# Mutating a minibinder against peptidyl-tRNA hydrolase

The starting design is an 89-residue minibinder that lays two helices against peptidyl-tRNA hydrolase from Delphacidae. All structures and outcomes here are computed predictions, not assay measurements.

Target sequence: MASPIIQYVLLRKDLQKKYKYSMGTVIAQVCQACLAANERFKTKPETVQYLKNYQSMPRVILQVDDEKALQQAEELLKSNNLDYHVWVEHPEVQTSIALRPYSESNVEEYMICFKLYK

Starting design: SREELLKIVEEYEEMLEAMRPEIREMKRKLQEMEMELAEMERNGDDPDREEEIKEEVERVDFRDDIAIEAYKELRREWIRYRKELEALQ

Structure prediction before any mutation:
């Protein structure tokens, strides 16, 4: 059976405490990162397929503790040639990273070391 | 030697592959227990059982933390040896 196409998002856990973001603002970071990644990688076959199946677009939100952890996660993604977008909330706050949609089996080995966002 | 490095890389790959299902299962169990807790908190029927589940969540979460750290260490070594193997080409 084919592995499902999933969009993974890494979200900083400290945004509310450090920047006093509301719950809505934190949620917006995920939405914005995903939209940017989907636009940036819109010609990739997995992105096209993921968006065509708009009634079932699985997404997993993973946590990182702070800015340093987010930057370390980006280095993991970059060094393994994965496609992603870092969302920067104006003016300079890196809040989240969305991968483009991937087959789960192709990226699980990198994503499994992150805890689910709670 | 190239042959020795290849064997080491393969051994790390096997260890990482064996660990992934275990970590996946712990994450699945945590999600299942958190859904159960949400249901019990809505109902309020059984506080002793609710506390038992909260304690189990803490135990599994701790095991997940330990497993993730071990996985990261092994992956770091795997990458290092792979780079050495690639340099021999």
């Amino acid at each position: 059976m084919a592995s499902p196409i999933i969009q993974y998002v890494l979200l900083r856990k400290d945004l509310q405490k450090k920047y006093k973001y509301s719950m809505g603002t934190v949620i917006a970071q995920v939405c914005q990162a995903c939209l940017a990644a989907n636009e940036r990688f819109k010609t990739k076959p997995e992105t096209v397929q993921y968006l065509k199946n708009y009634q079932s677009m699985p997404r997993v939100i993973l946590q990182v503790d702070d800015e340093k952890a987010l930057q370390q996660a980006e280095e993991l993604l970059k060094s393994n040639n994965l496609d992603y977008h870092v969302w920067v909330e104006h003016p300079e706050v890196q809040t989240s990273i969305a991968l483009r949609p991937y087959s789960e089996s192709n990226v699980e080995e990198y994503m499994i070391c992150f805890k689910l966002y709670k | 030697s190239r042959e020795e490095l290849l064997k080491i890389v393969e051994e790390y790959e096997e260890m990482l592959e064996a660990m992934r299902p275990e970590i996946r299962e712990m994450k699945r169990k945590l999600q299942e227990m958190e859904m159960e807790l949400a249901e019990m908190e809505r109902n309020g029927d059984d506080p002793d059982r609710e506390e038992e589940i909260k304690e189990e969540v803490e135990r599994v979460d701790f095991r997940d933390d330990i497993a993730i750290e071990a996985y990261k260490e092994l992956r770091r070594e795997w990458i290092r040896y792979r780079k050495e193997l690639e340099a021999l080409q």

From the binder's first helix, Arg20 rests against target Glu109, Arg24 forms a salt bridge with target Glu108, and Ile23 and Lys27 lie against target Ile112. Lys27 also hydrogen-bonds to the backbone of target Phe114. Farther along, Gln31 touches target Leu116, and Glu34 pairs with target Lys118.

From the second helix, Asp61, Asp64 and Asp65 form salt bridges with Lys115 in a target loop. Ile68 and Lys72 meet target Cys113, Tyr71 meets target Ile112, and Arg75 hydrogen-bonds to the backbone of target Glu109.

Each candidate is made from the template, the best design so far. Mutations always refer to the binder.

## R20K/I23V/K27R/Y71E

What does R20K/I23V/K27R/Y71E do to the starting design?

Computed binding goes down, and the template stays. Three of the replaced residues contact target Ile112, so a shorter valine and a charged glutamate may cover that hydrophobic side chain poorly. The candidate cannot be placed reliably, however, and no single mutation can be blamed.

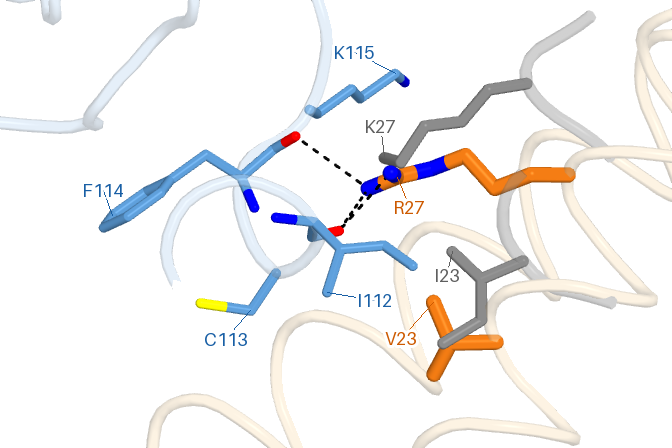
K27R and I23V are shown with old side chains in gray, new ones in orange, and target Ile112, Cys113, Phe114 and Lys115 in blue. Throughout, dashed lines are the polar contacts of just the one model drawn; the description keeps to bonds found in a majority of the models.

## R20M/Y71S/R75L

How does R20M/Y71S/R75L fare?

It is disfavored by the calculation and dropped. Its position on the target is uncertain, so any explanation is an inference: serine lacks the ring that meets target Ile112, and leucine cannot replace arginine's side-chain hydrogen bonding near target Glu109. The effect of R20M cannot be separated out.

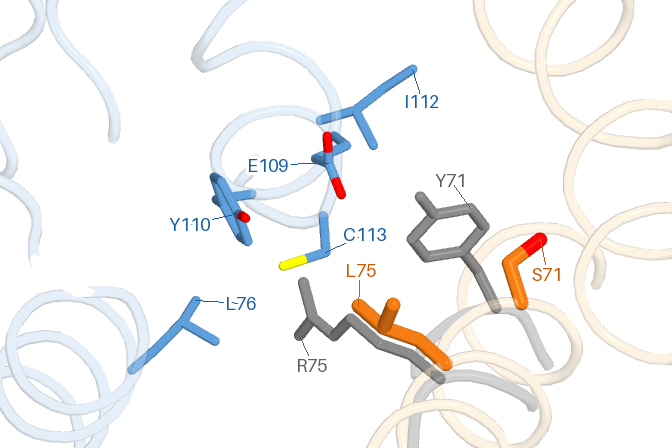
R75L and Y71S are laid onto the template's pose beside target Leu76, Glu109, Tyr110, Ile112 and Cys113.

## K27I

What happens with K27I alone?

The mutation is computed to be unfavorable and is not kept. Binder Lys27 offers both a hydrocarbon stem to target Ile112 and a hydrogen bond to the backbone of target Phe114. No dependable arrangement emerges with isoleucine, which suggests that lysine's reach or polar tip matters.

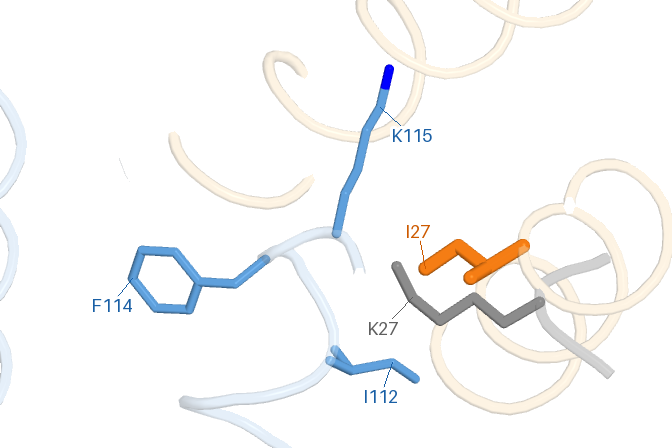
K27I appears with target Ile112, Phe114 and Lys115.

## R20M/R75H/W78R

Where does R20M/R75H/W78R take computed binding?

It goes up, and this candidate becomes the template. Binder Met20 touches target Glu108 and Ile112 as well as Glu109. His75 hydrogen-bonds to target Glu109 in place of arginine's backbone bond and leans on target Tyr110. Arg78 forms a salt bridge with that same glutamate, which tryptophan only grazes. Wider packing and charge pairing may both contribute.

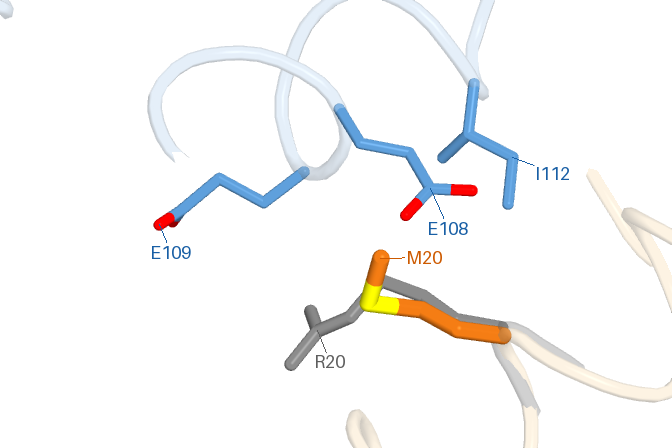
R20M is shown beside target Glu108, Glu109 and Ile112.

## K72L

What follows from K72L?

Computed binding stays about level, so the template is unchanged. Leucine meets target Cys113 just as lysine does. Binder His75, Arg78 and Ile79 gain contacts with target Leu76, Asn80 and Ser79, respectively, but His75 loses its hydrogen bond to target Glu109. These shifts may cancel.

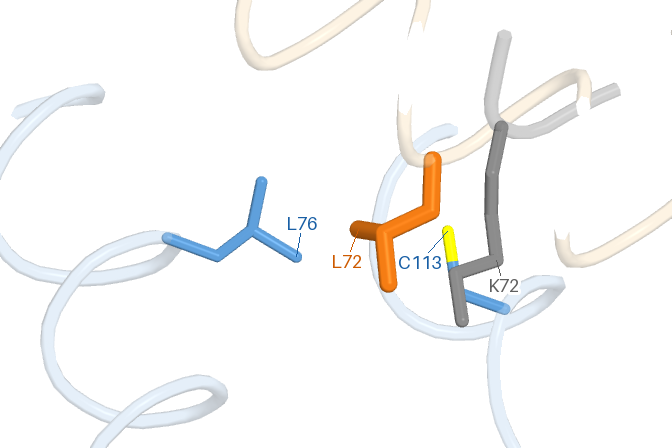
K72L is drawn with target Leu76 and Cys113.

## I23V/R24Y

How does the calculation treat I23V/R24Y?

The pair is strongly disfavored and discarded. Tyrosine cannot reproduce the salt bridge from binder Arg24 to target Glu108, and valine offers target Ile112 less surface than isoleucine. Either loss could matter, but there is no trustworthy model of the complex to inspect.

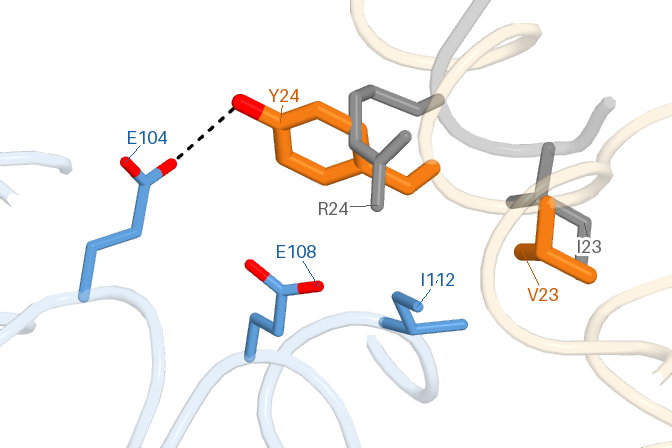
R24Y and I23V appear with target Glu104, Glu108 and Ile112.

## E69D/K72L

What is the result of E69D/K72L?

This combination is favored by the calculation, and both mutations enter the template. Binder Leu72 now reaches target Leu76 as well as Cys113, a plausible hydrophobic fit. Binder His75 also meets Leu76 and shifts its hydrogen bond to the backbone of target Glu109. Binder Tyr71 gains contact with that glutamate, while Met20 leaves target Ile112.

Since K72L alone is neutral, E69D appears to matter here. The contacts do not show why, as neither residue at binder position 69 steadily touches the target.

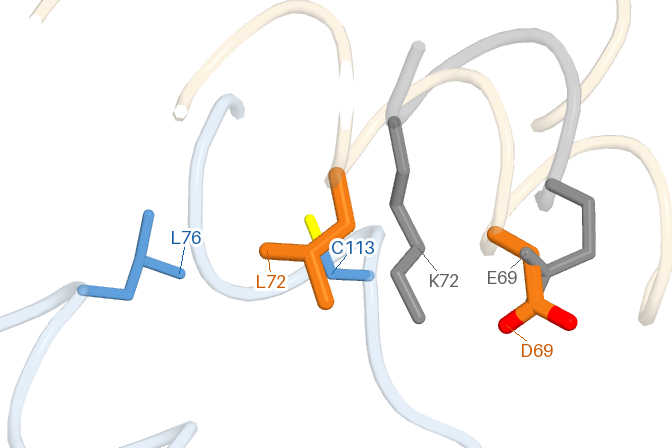
K72L and E69D are shown with target Leu76 and Cys113.

## E13Q

Does E13Q change anything?

Computed binding goes up, and the mutation is carried forward. On the binder's first helix, Glu13 has no lasting target contact, whereas Gln13 brushes target Glu109. Removing a negative charge near that glutamate may ease repulsion. Elsewhere, binder Ile79 gains contact with target Leu76, and binder Arg78 loses its salt bridge to Glu109.

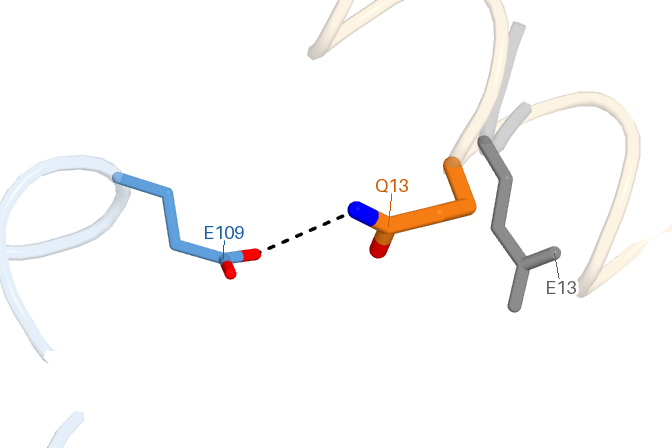
E13Q is drawn beside target Glu109.

## D48G/I68T/Y71G/I79D

What comes of D48G/I68T/Y71G/I79D?

The set is computed to be favorable and gives the next template. Binder Asp79 stays against target Ser79 and trades contact with target Leu76 for a hydrogen bond to Asn80. Thr68 keeps target Cys113 but leaves Lys115, and position 48 remains off the interface.

Gly71 gives up tyrosine's packing and its bond to the target backbone, only skimming Cys113. Meanwhile binder Arg24 and Lys27 add contacts with target Ile112, and Leu72 reaches target Phe114, although binder Arg76 and Arg82 lose hydrogen bonds. Removing the ring may let the helices settle differently, but no mutation is tested separately.

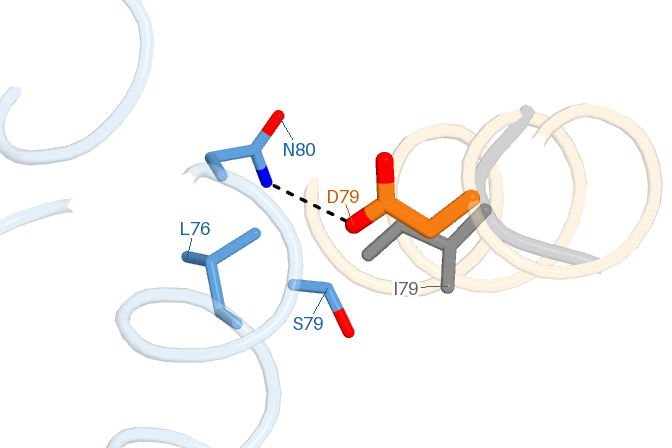
I79D appears with target Leu76, Ser79 and Asn80.

## Q13S/R24Y/D79H

How does Q13S/R24Y/D79H compare with the template?

Computed binding goes down sharply, and the candidate is set aside. In the template, binder Gln13, Arg24 and Asp79 make polar links to target Glu109, Glu108 and Asn80, respectively. The replacements yield no reliable placement. R24Y again accompanies a large drop, which casts suspicion on it without isolating it.

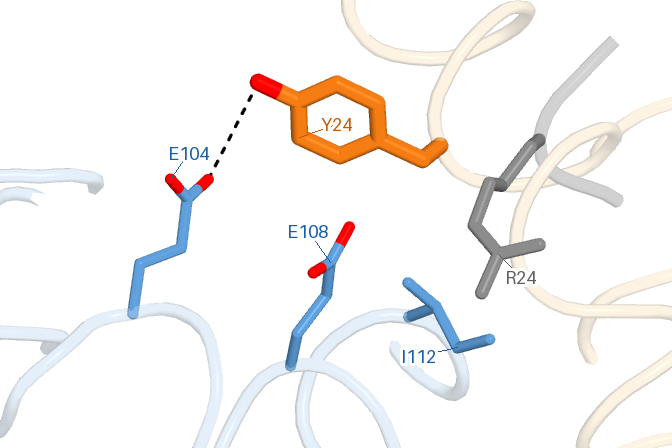
R24Y is shown near target Glu104, Glu108 and Ile112.

## D64L

What effect does D64L have?

The calculation favors it, so it joins the template. By this stage binder Asp64 hardly reaches target Lys115, whereas leucine nestles against it. Leucine probably covers the lysine's hydrocarbon stem while binder Asp61 and Asp65 satisfy its charge.

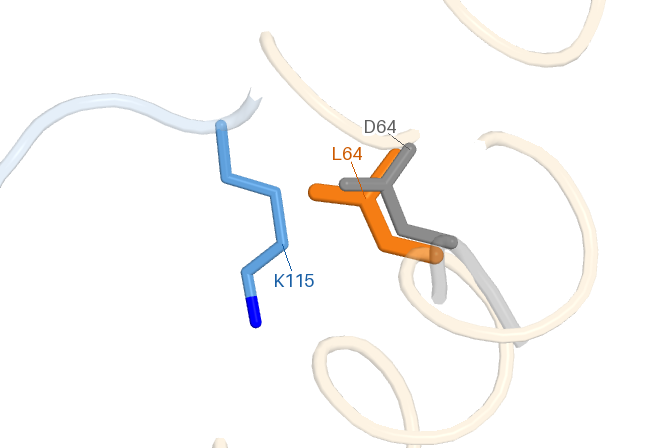
D64L is drawn next to target Lys115.

## R2E

Does the charge reversal R2E matter?

It is computed to be roughly neutral and is not adopted. Position 2 lies at the start of the binder's first helix, where neither side chain keeps contact with the target.

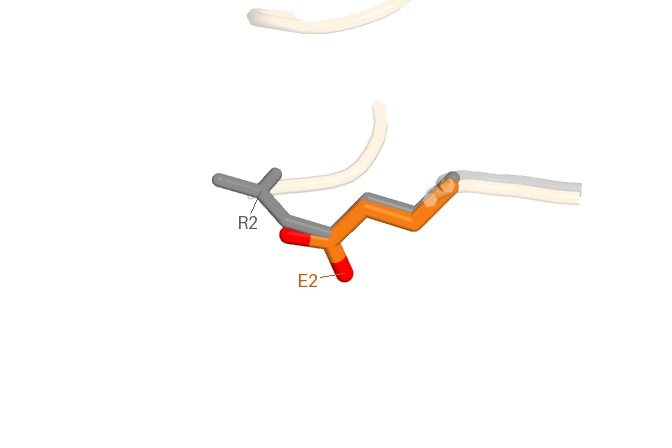
R2E is shown with no target residue close enough to draw.

## E34W/L72W

How does E34W/L72W turn out?

It is computed to be highly unfavorable, and the template stands. Binder Trp34 still touches target Lys118 but forfeits the salt bridge. Binder Trp72 keeps target Phe114, leaves Cys113 and spreads onto target Gln72, Ala73 and Leu76. Binder Leu64 also loses target Lys115. The missing charge pair, displacement by a bulky ring, or both could be responsible.

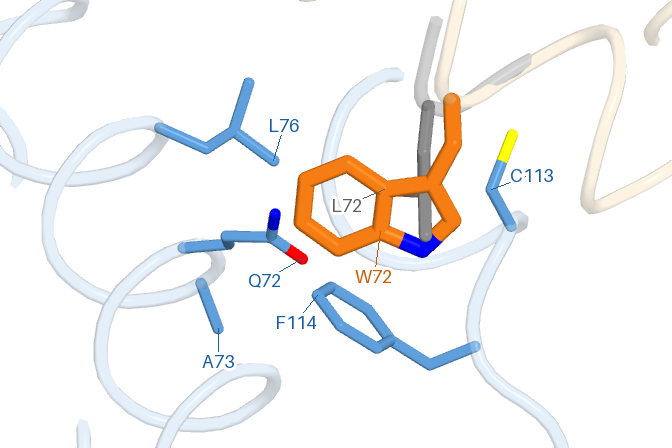
L72W appears among target Gln72, Ala73, Leu76, Cys113 and Phe114.

## V9I/E84M

What does the calculation make of V9I/E84M?

The pair is neither favored nor disfavored, and is left behind. These positions, one on each binder helix, have no steady target partner before or after mutation.

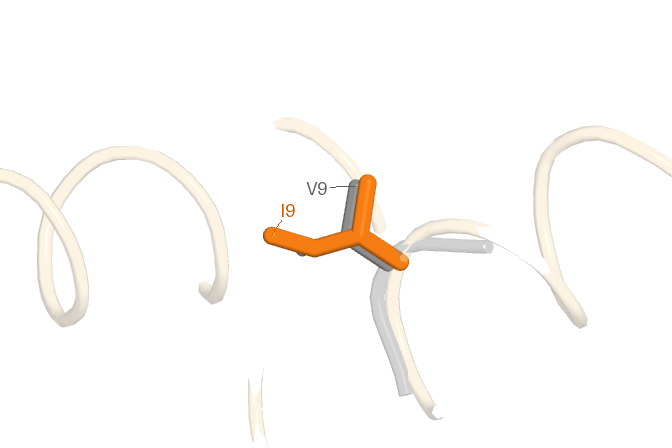
V9I is shown without target residues, as none lies close enough.

## R24Q/D61L/D65N/H75R

How does computed binding respond to R24Q/D61L/D65N/H75R?

It goes far down, so the template is retained. The first three mutations remove charges that pair with target Glu108 and Lys115. The fourth replaces a histidine seated against target Leu76, Glu109 and Tyr110. Lost salt bridges are a plausible cause, though the candidate's placement is too uncertain to tell.

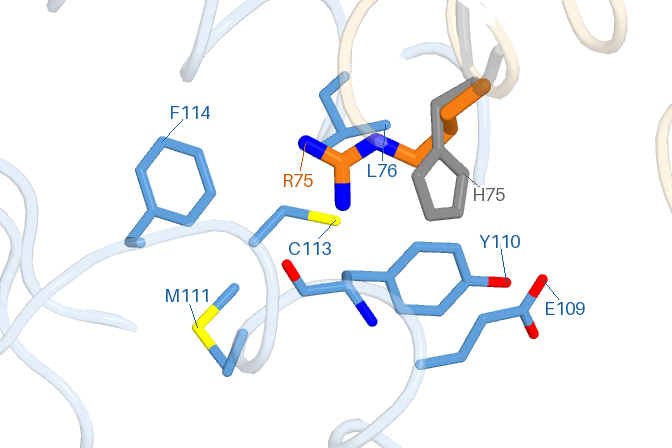
H75R is laid onto the template's pose near target Leu76, Glu109, Tyr110, Met111, Cys113 and Phe114.

## N43E/E56M/I66V

What difference does N43E/E56M/I66V make?

Computed binding is essentially unchanged, and the mutations are not kept. Neither the old nor the new residues engage the target consistently.

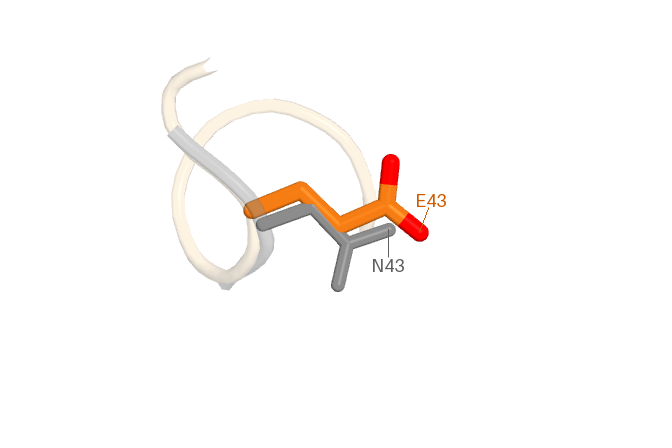
N43E appears with no target residue near enough to include.

## The resulting design

The best design overall is the template formed with D64L, which the calculation strongly favors over the start. It carries E13Q/R20M/D48G/D64L/I68T/E69D/Y71G/K72L/R75H/W78R/I79D, and its interface is predicted with confidence.

Final sequence: SREELLKIVEEYQEMLEAMMPEIREMKRKLQEMEMELAEMERNGDDPGREEEIKEEVERVDFRLDIATDAGLELHRERDRYRKELEALQ

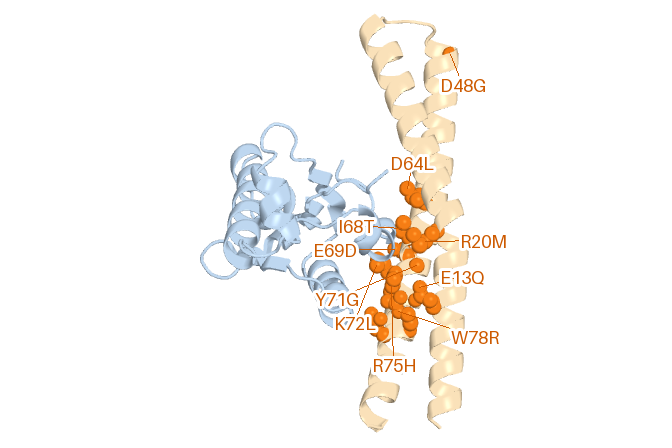
The whole complex shows the target in pale blue and the binder in pale orange, with side chains that differ from the start as orange spheres.

## What this target wants from a binder

At the center, the predictions favor moderately sized, mostly nonpolar side chains: binder Met20 and Ile23 on target Ile112, Thr68 on target Cys113, and Leu72 on target Cys113 and Phe114. Binder position 27 suits lysine, which reaches the target backbone, while position 71 can do without a ring.

Around that center, they favor complementary charges. Binder Arg24 and Arg78 pair with target Glu108 and Glu109, with neutral Gln13 preferred to an acid nearby. Binder Glu34 pairs with target Lys118, and Asp61 and Asp65 with target Lys115, beside nonpolar Leu64. Binder His75 combines packing with a hydrogen bond to the target backbone, and binder Arg78, Asp79 and Arg82 hydrogen-bond to target Asn80.

The predictions argue against isoleucine at binder position 27 and against stripping the charges at 24, 34, 61 and 65. Every large drop involves removing at least one of those charges, though always alongside other mutations. Tryptophan at 72 and valine at 23 are suspect with the same caveat. Candidates that alter only positions away from the interface leave computed binding about where it is.